The target is a SnoaL-like domain-containing protein, with a fold in which helices lie against a curved β-sheet. The site spans a helix bearing arginine and tyrosine, the loops around it, and a hydrophobic patch of sheet bordered by charged residues.

Target sequence: MRWFESSRPSSVTGAPFGDRLPRVLDAFARGDLEEAAGCFSAEAEYREAGAEAVRGREGIAAHFARYAAAGPAWRFEVDEVVRDGDRACVVYRFLVAGGAGEPWRERAGCATVHLDRDGLIAAWREYRG

Starting design, a 70-residue minibinder: QDVFPKTAEERRELKKELRKYVAGSGVEVDEKDFEAFFNIVVRGGFSYEEIKKELPKFLELQKAKNAAKQ

Co-folded model of the target and the binder:
């Protein structure tokens, strides 16, 4: 995965955790869903395309834990990030393993992201292609 | 042609349909595992026909898990 997002240092925010957008994207790409959930604010809203909203860091962590349970292998690939201050659009592909020797199935999407004053993700809403 | 769920209601109805298939199989299924399977294939944009092809594979994994508990 490649990062196109930023040449700016995020360390100047003063937040306890700093700017969480690069961190959450890296965590998703590695499949580290506990780390990813930790990037959300306590009252964050998370919504996959066509799904009900999941609210709060604890609810989001529980939702993400289901992706780590038994199911087909998957990957989250970031293709582009368009960012302006505390808002971003993340262009991504969600990939799911097929049978042995078959290509992975891809689904393109975009997520709108809002960061709070502490650099945590307050809102993440996905739209599919 | 396959239809993807466009709304939360359609997603819930698809999940309910798949639960009926799982119940009819007689295989004991871990609820968290079923939730993972469902979320992953829906987010991956699988058609209903593709999901039906994946369900037997998922059930075989559940059978193996059940056998390991003994």
């Amino acid at each position: 995965m490649r990062w196109f997002e930023s040449s700016r240092p995020s360390s100047v925010t003063g937040a306890p955790f700093g700017d969480r957008l690069p961190r959450v994207l890296d965590a998703f790409a590695r499949g580290d869903l506990e780390e990813a959930a930790g990037c959300f604010s306590a009252e964050a809203e998370y919504r996959e395309a066509g799904a009900e909203a999941v609210r709060g860091r604890e609810g989001i962590a529980a939702h993400f834990a289901r992706y780590a349970a038994a199911g087909p292998a998957w990957r989250f690939e970031v293709d582009e990030v368009v960012r302006d201050g505390d808002r971003a659009c993340v262009v991504y592909r969600f990939l799911v393993a097929g049978g042995a020797g078959e290509p992975w199935r891809e689904r393109a999407g975009c997520a709108t992201v809002h960061l709070d004053r502490d650099g945590l993700i307050a809102a993440w809403r996905e739209y599919r292609g | 042609q396959d239809v993807f769920p466009k709304t939360a209601e359609e997603r819930r109805e698809l999940k309910k349909e798949l639960r009926k298939y799982v119940a009819g199989s007689g295989v004991e299924v871990d609820e968290k595992d079923f939730e993972a399977f469902f979320n992953i294939v829906v987010r991956g944009g699988f058609s209903y026909e593709e999901i039906k092809k994946e369900l037997p594979k998922f059930l075989e994994l559940q059978k193996a898990k059940n056998a390991a508990k003994q």

The binder's second helix lies across the site, with Ile40 among the target's Tyr67, Pro72, Trp74, Phe94 and Val96, and Arg43 paired with the target's Glu48 and Glu126. All structures here are predicted, and every outcome comes from comparing computed interfaces rather than from measurement.

## Step 1: positions 36 and 46

The binder gets valine in place of Ala36, which touches the target's Ala69 from the second helix, and leucine in place of Phe46, a loop residue against the target's Val96 and Arg105.

The result is a large predicted gain, and this becomes the current lead. The binder settles differently: Val36 meets the target's Arg66 and Tyr67, Leu46 keeps the old partners, and binder Asp30 forms a salt bridge to Arg66. Valine may fill the space beside the target helix better, though the two swaps are not separated here.

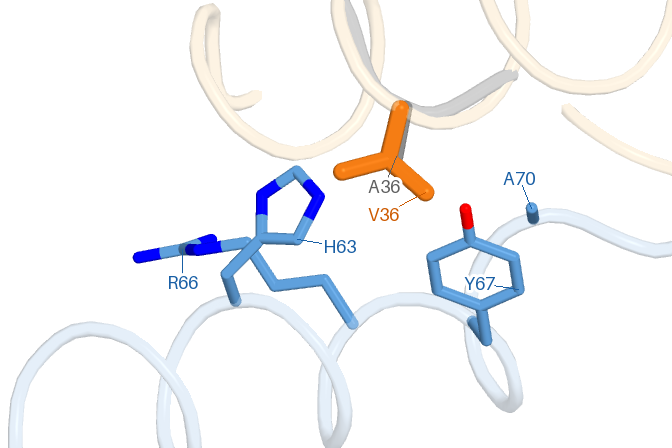
Valine in place of Ala36 near target Arg66 and Tyr67, with the old binder laid onto the new pose (old side chain gray, new orange, target blue). Here and below, any dashes link polar atoms that lie close in one sampled model; the text counts only contacts that most of the models share.

## Step 2: positions 39 and 46

Alanine goes in place of Asn39, a second-helix residue hydrogen-bonded to the target's Glu48, and lysine in place of Leu46, which rests on the target's Val96 and Arg105.

The modelled interface deteriorates sharply. Ala39 cannot make the hydrogen bond. Lys46 bonds to the target's Ala97 backbone but leaves Arg105, perhaps repelled by its charge. Either swap could be responsible.

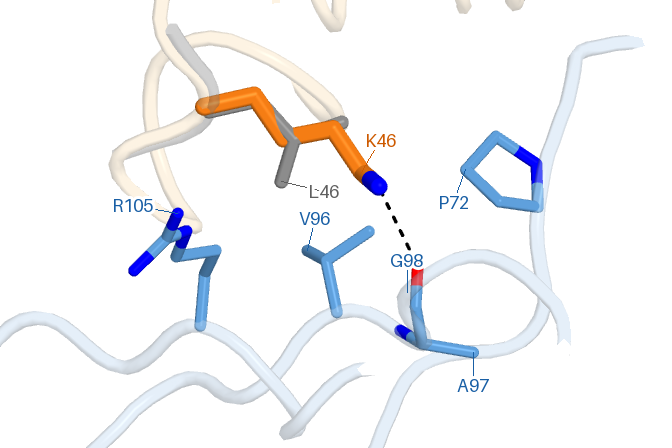
Lysine in place of Leu46, with target Val96, Ala97 and Arg105.

## Step 3: positions 11 and 46

Phenylalanine goes in place of both Arg11, a first-helix residue near the target's similarly charged Arg128, and Leu46, beside the target's Val96 and Arg105.

A large predicted loss follows. Phe11 lies against the target's Gly50 and Arg128, and Phe46 keeps leucine's partners, but binder Ile40 loses the target's Phe94. One of the rings may disturb the seating of the central helix, outweighing any relief from repulsion.

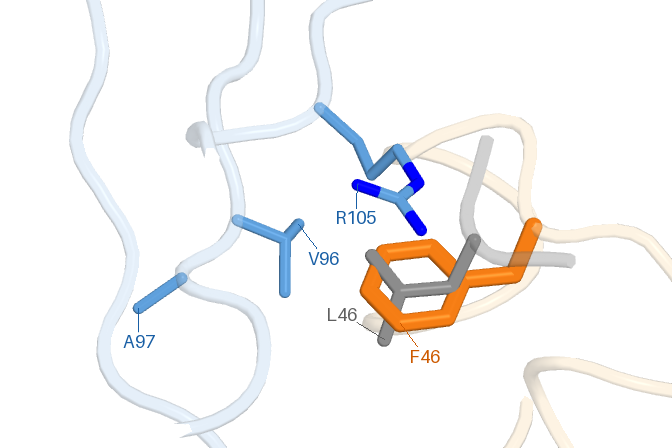
Phenylalanine in place of Leu46, with target Val96 and Arg105.

## Step 4: positions 39 and 44

This step puts aspartate in place of Asn39, the partner of target Glu48, and alanine in place of Gly44, which ends the second helix and skims the target's sheet around Phe94 and Val96.

The pair is predicted to destabilize the complex greatly. Asp39 sets a negative charge beside Glu48, while Ala44 presses a methyl group against Phe94 and Val96. Repulsion and crowding are both plausible.

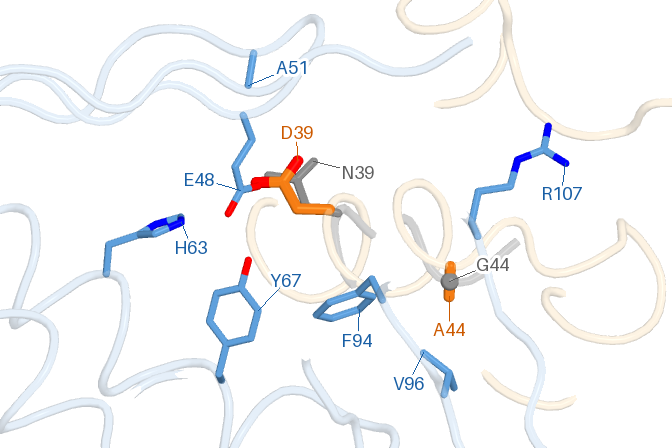
Alanine in place of Gly44 and aspartate in place of Asn39, with target Glu48, Phe94 and Val96.

## Step 5: positions 46 and 48

The swaps are phenylalanine in place of Leu46, against the target's Val96 and Arg105, and lysine in place of the binder's Tyr48, a third-helix residue with no lasting target contact.

This variant is far inferior by the score. Phe46 keeps the same partners, and Lys48 finds none. Both variants that restore Phe46 have lost ground, suggesting that the ring fits less well than leucine, although neither tests it alone.

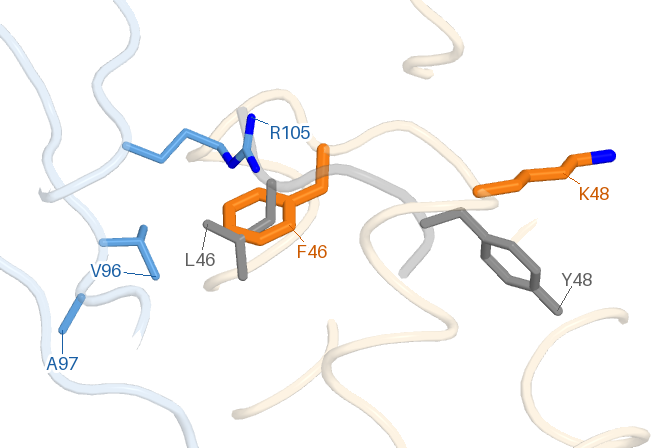
Phenylalanine in place of Leu46 and lysine in place of Tyr48, in a view with target Val96 and Arg105.

## Step 6: position 33

Isoleucine goes in place of Asp33, which forms a salt bridge from the second helix to the target's Arg66.

The modelled interface is essentially unchanged, and the current lead stays. Ile33 lies along the target's Arg66, Ala69 and Ala70, while binder Asp30 also loses its bridge to Arg66. Nonpolar contact seems to compensate for the lost charge pairing.

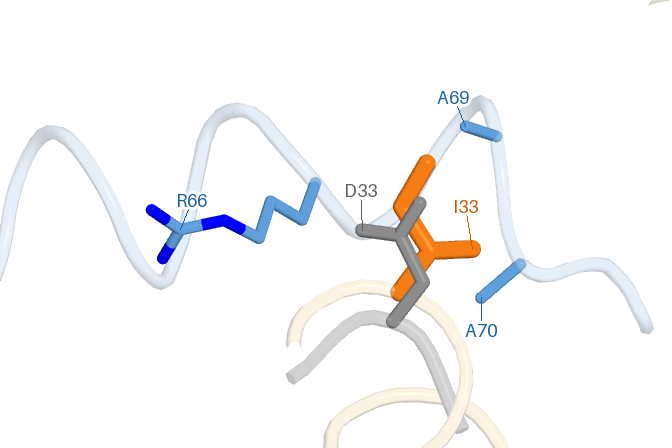
Isoleucine in place of Asp33, with target Arg66, Ala69 and Ala70.

## Step 7: positions 6 and 39

The binder takes glutamate in place of Lys6, a loop residue without a stable target contact, and glutamine in place of Asn39, bonded to the target's Glu48.

The modelled interface improves, and both swaps enter the current lead. Gln39 keeps the Glu48 bond, adds one to the target's Ala49 backbone and touches its Ala51. Glu6 has no regular partner yet. Glutamine's longer reach is the visible explanation, though the charge reversal may contribute.

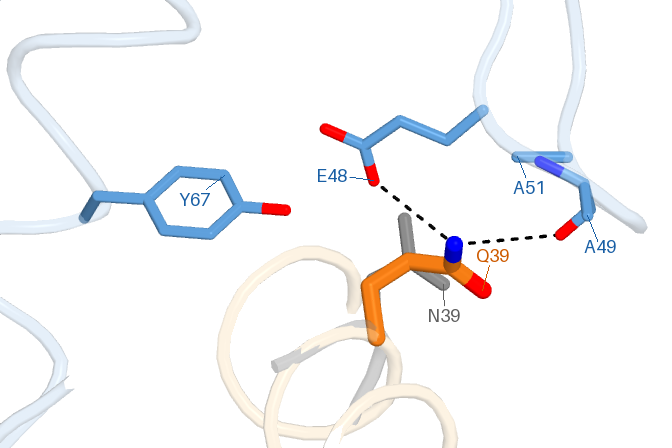
Glutamine in place of Asn39, with target Glu48, Ala49 and Ala51.

## Step 8: position 39

Next is histidine in place of Gln39, which hydrogen-bonds to the target's Glu48 and Ala49.

The swap is expected to hurt. His39 retains the target's Glu48 and Ala51 but loses the Ala49 backbone bond. The rigid ring probably cannot satisfy both partners as a long, flexible amide does.

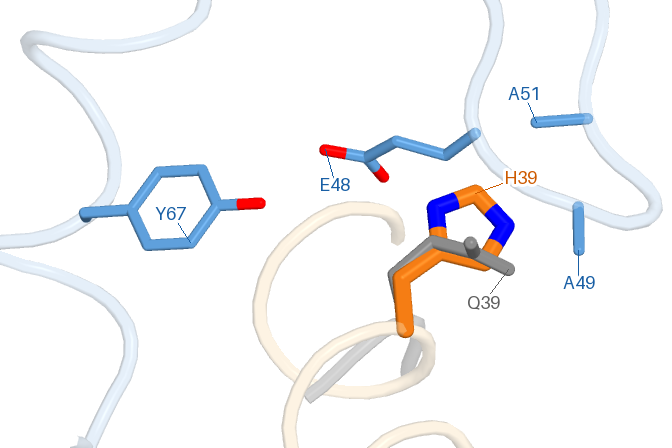
Histidine in place of Gln39, with target Glu48, Ala49 and Ala51.

## Step 9: position 36

Isoleucine goes in place of Val36, which sits against the target's Arg66 and Tyr67.

The outcome is a predicted loss, even though Ile36 keeps both partners and adds the target's His63 and Ala70. The contacts do not explain it; the larger side chain may slightly overfill the space.

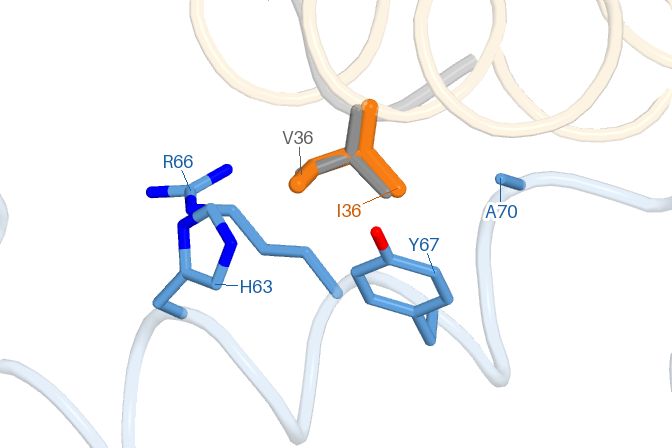
Isoleucine in place of Val36, with target His63, Arg66, Tyr67 and Ala70.

## Step 10: positions 46 and 58

The binder gets glutamine in place of Leu46, now touching the target's Val96, and tyrosine in place of Phe58, which grazes the target's Ala70 from the third helix.

By the score the two designs are about level, so neither swap is kept. Gln46 stays on Val96 and bonds to the target's Ala97 backbone, while Tyr58 meets Ala70 more fully. Position 46 appears to accept a neutral polar side chain, at least alongside Tyr58.

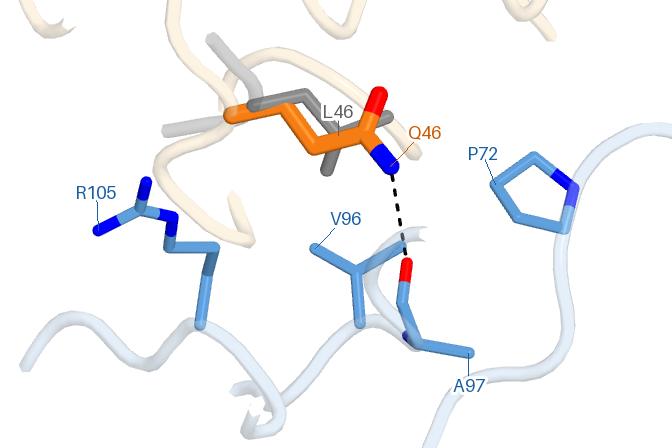
Glutamine in place of Leu46, with target Val96 and Ala97.

## Step 11: positions 32 and 36

On the second helix, glutamate goes in place of Lys32, which lies along the target's Arg66, and alanine in place of Val36, against the target's Arg66 and Tyr67.

Together they are expected to hurt considerably. Glu32 gains a salt bridge to Arg66, but Ala36 no longer reaches Tyr67. The lost nonpolar contact may matter more than the new charge pair.

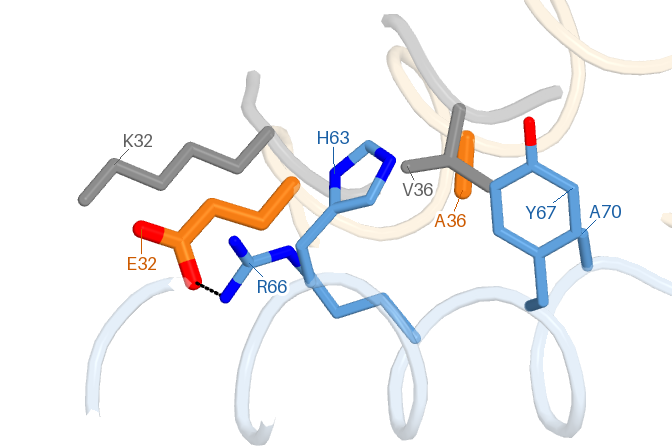
Alanine in place of Val36 and glutamate in place of Lys32, with target Arg66 and Tyr67.

## Step 12: positions 40 and 54

This step puts threonine in place of Ile40, set among the target's Tyr67, Pro72, Phe94 and Val96, and aspartate in place of Glu54, a third-helix residue that brushes the target's Pro72 loop.

The predicted loss is large. Thr40 touches the target's Pro72, Trp74 and Phe94 but gives up Tyr67 and Val96, while Asp54 remains peripheral. A smaller, polar residue in this hydrophobic pocket is the likelier cause.

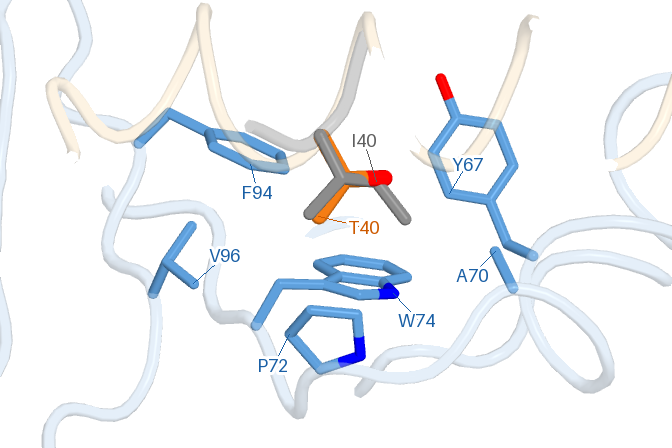
Threonine in place of Ile40, with target Tyr67, Pro72, Trp74, Phe94 and Val96.

## Step 13: positions 37 and 50

Isoleucine goes in place of Phe37, which meets the target's Pro72 from the second helix, and arginine in place of Glu50, salt-bridged from the third helix to the target's Arg105.

The variant is far inferior by the score, and its placement is too uncertain for contacts to be read. Arginine would bring repulsion where there was attraction to Arg105, but losing the Phe37 ring could also matter.

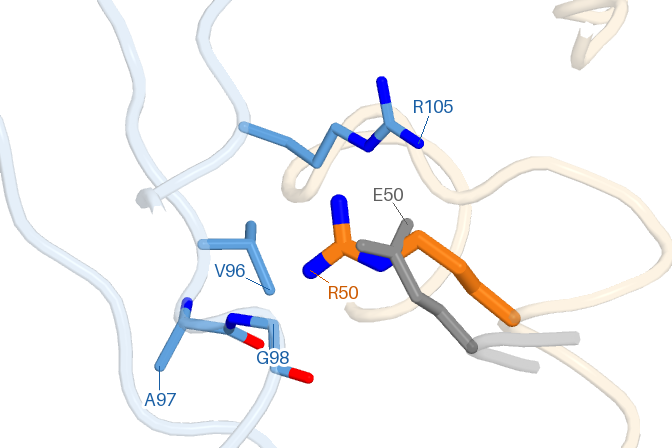
Arginine in place of Glu50 near target Val96 and Arg105, with the variant laid onto the earlier design's pose.

## Step 14: positions 4 and 36

The swaps are arginine in place of Phe4, an N-terminal loop residue against the target's Arg107, and alanine in place of Val36, beside the target's Arg66 and Tyr67.

The modelled interface deteriorates badly. Binder Arg4 and Arg11 now both lie near Arg107, and Ala36 keeps its partners with a smaller side chain. Repulsion and a looser fit may each contribute.

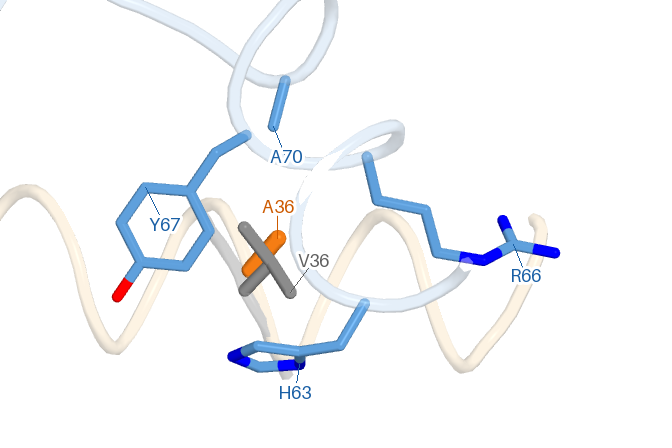
Alanine in place of Val36, with target His63, Arg66 and Tyr67.

## Step 15: position 36

The only swap is alanine in place of Val36, against the target's Arg66 and Tyr67.

It is predicted to destabilize the complex strongly. Ala36 still touches both, so the difference probably lies in how snugly the space is filled. This swap alone could account for the losses in steps 11 and 14, and it supports a role for valine in step 1.

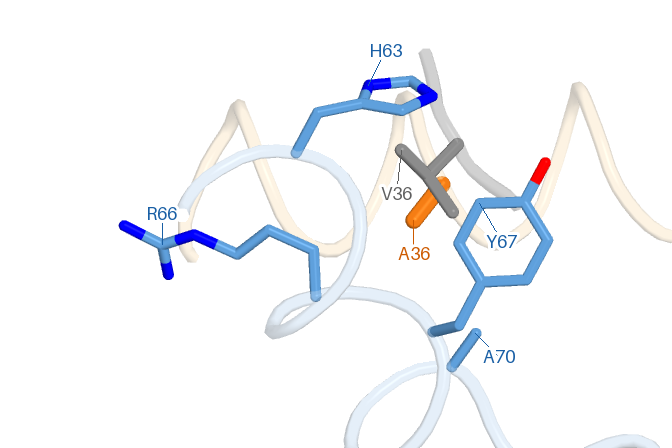
Alanine in place of Val36, with target Arg66, Tyr67 and Ala70.

## Step 16: position 4

Tyrosine goes in place of Phe4, whose ring rests on the target's Arg107.

This brings a predicted gain and becomes the current lead. Tyr4 stays on Arg107, while binder Val36 and Phe37 gain the target's Ala70, and binder Val41 takes over the target's Pro72 from Phe37. Tyrosine may suit the charged surroundings better, but no new hydrogen bond explains the gain.

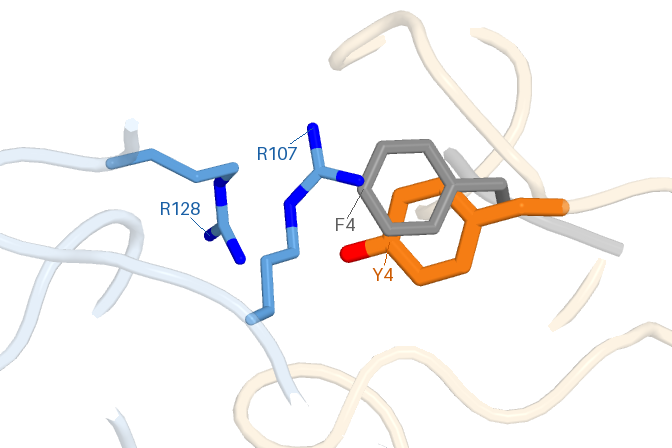
Tyrosine in place of Phe4, with target Arg107 and Arg128.

## Step 17: positions 30 and 41

The binder takes glutamate in place of Asp30, a loop residue bridged to the target's Arg66, and asparagine in place of Val41, which meets the target's Pro72 from the second helix.

A large predicted loss results. Glu30 preserves the salt bridge, whereas Asn41 only grazes the target's Pro72 and Val96. Suspicion falls on the polar amide beside this nonpolar surface, though it is not tested alone.

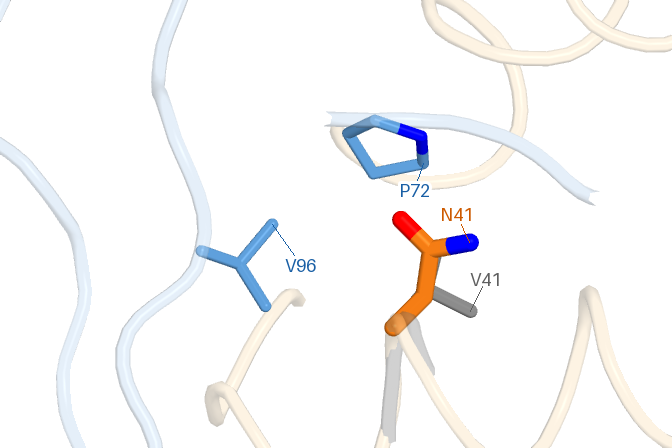
Asparagine in place of Val41, with target Pro72 and Val96.

## Step 18: positions 40 and 58

Lysine goes in place of Ile40, against the target's Tyr67 and Pro72, and tyrosine in place of Phe58, against the target's Ala70.

The modelled interface deteriorates greatly. Lys40 bonds to the backbone of Tyr67 and Pro72 and reaches the target's Trp74 and Phe94, while Tyr58 keeps Ala70. Since step 10 tolerates Tyr58, burying a charge among aromatic rings is the probable cost.

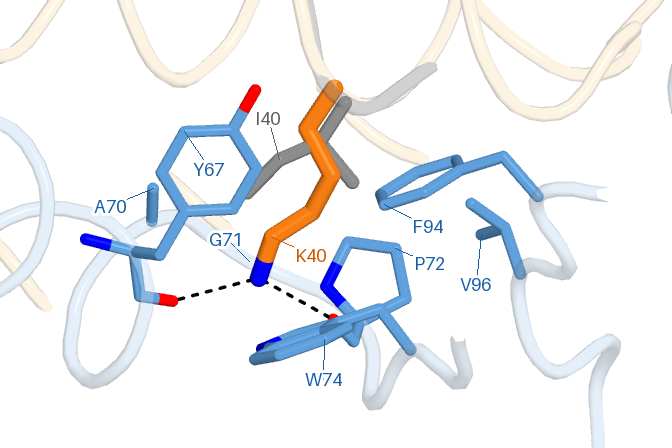
Lysine in place of Ile40, with target Tyr67, Pro72, Trp74 and Phe94.

## The resulting design

The best design overall comes from step 16 and carries Tyr4, Glu6, Val36, Gln39 and Leu46. It is far superior to the start by the score, and its interface is predicted with confidence. In this model, Glu6 also forms a salt bridge to the target's Arg107.

Final sequence: QDVYPETAEERRELKKELRKYVAGSGVEVDEKDFEVFFQIVVRGGLSYEEIKKELPKFLELQKAKNAAKQ

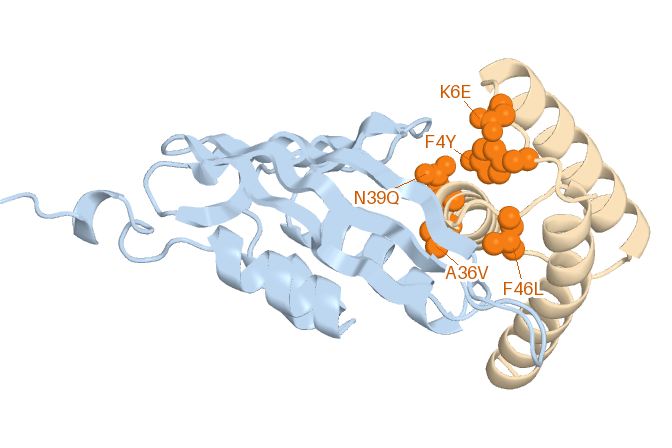
The final complex, with the target pale blue, the binder pale orange and side chains that differ from the start as orange spheres.

## What this target wants

The predictions favor a binder helix with a closely fitted nonpolar face. Valine suits position 36, against the target's Arg66 and Tyr67, where alanine is much poorer and isoleucine also falls short. Ile40 and Val41 cover the target's Tyr67 and Pro72, and variants with polar or charged residues there fare badly, though always alongside another swap.

Around this core, the models favor glutamine at binder position 39, reaching the target's Glu48 and Ala49 backbone, and tyrosine at 4, against the target's Arg107. Leucine or perhaps glutamine suits 46, beside the target's Val96. Binder Arg43 pairs with the target's Glu48 and Glu126 but is never varied. Acidic binder residues meet the target's Arg66, Arg105 and Arg107, although isoleucine serves about as well as Asp33.

On the weaker evidence of paired swaps, the predictions argue against phenylalanine at 46, enlarging Gly44, a negative charge facing the target's Glu48, and added positive charge near its Arg105. Throughout, side-chain size and chemistry are a better guide to the predicted outcome than simply touching more of the target.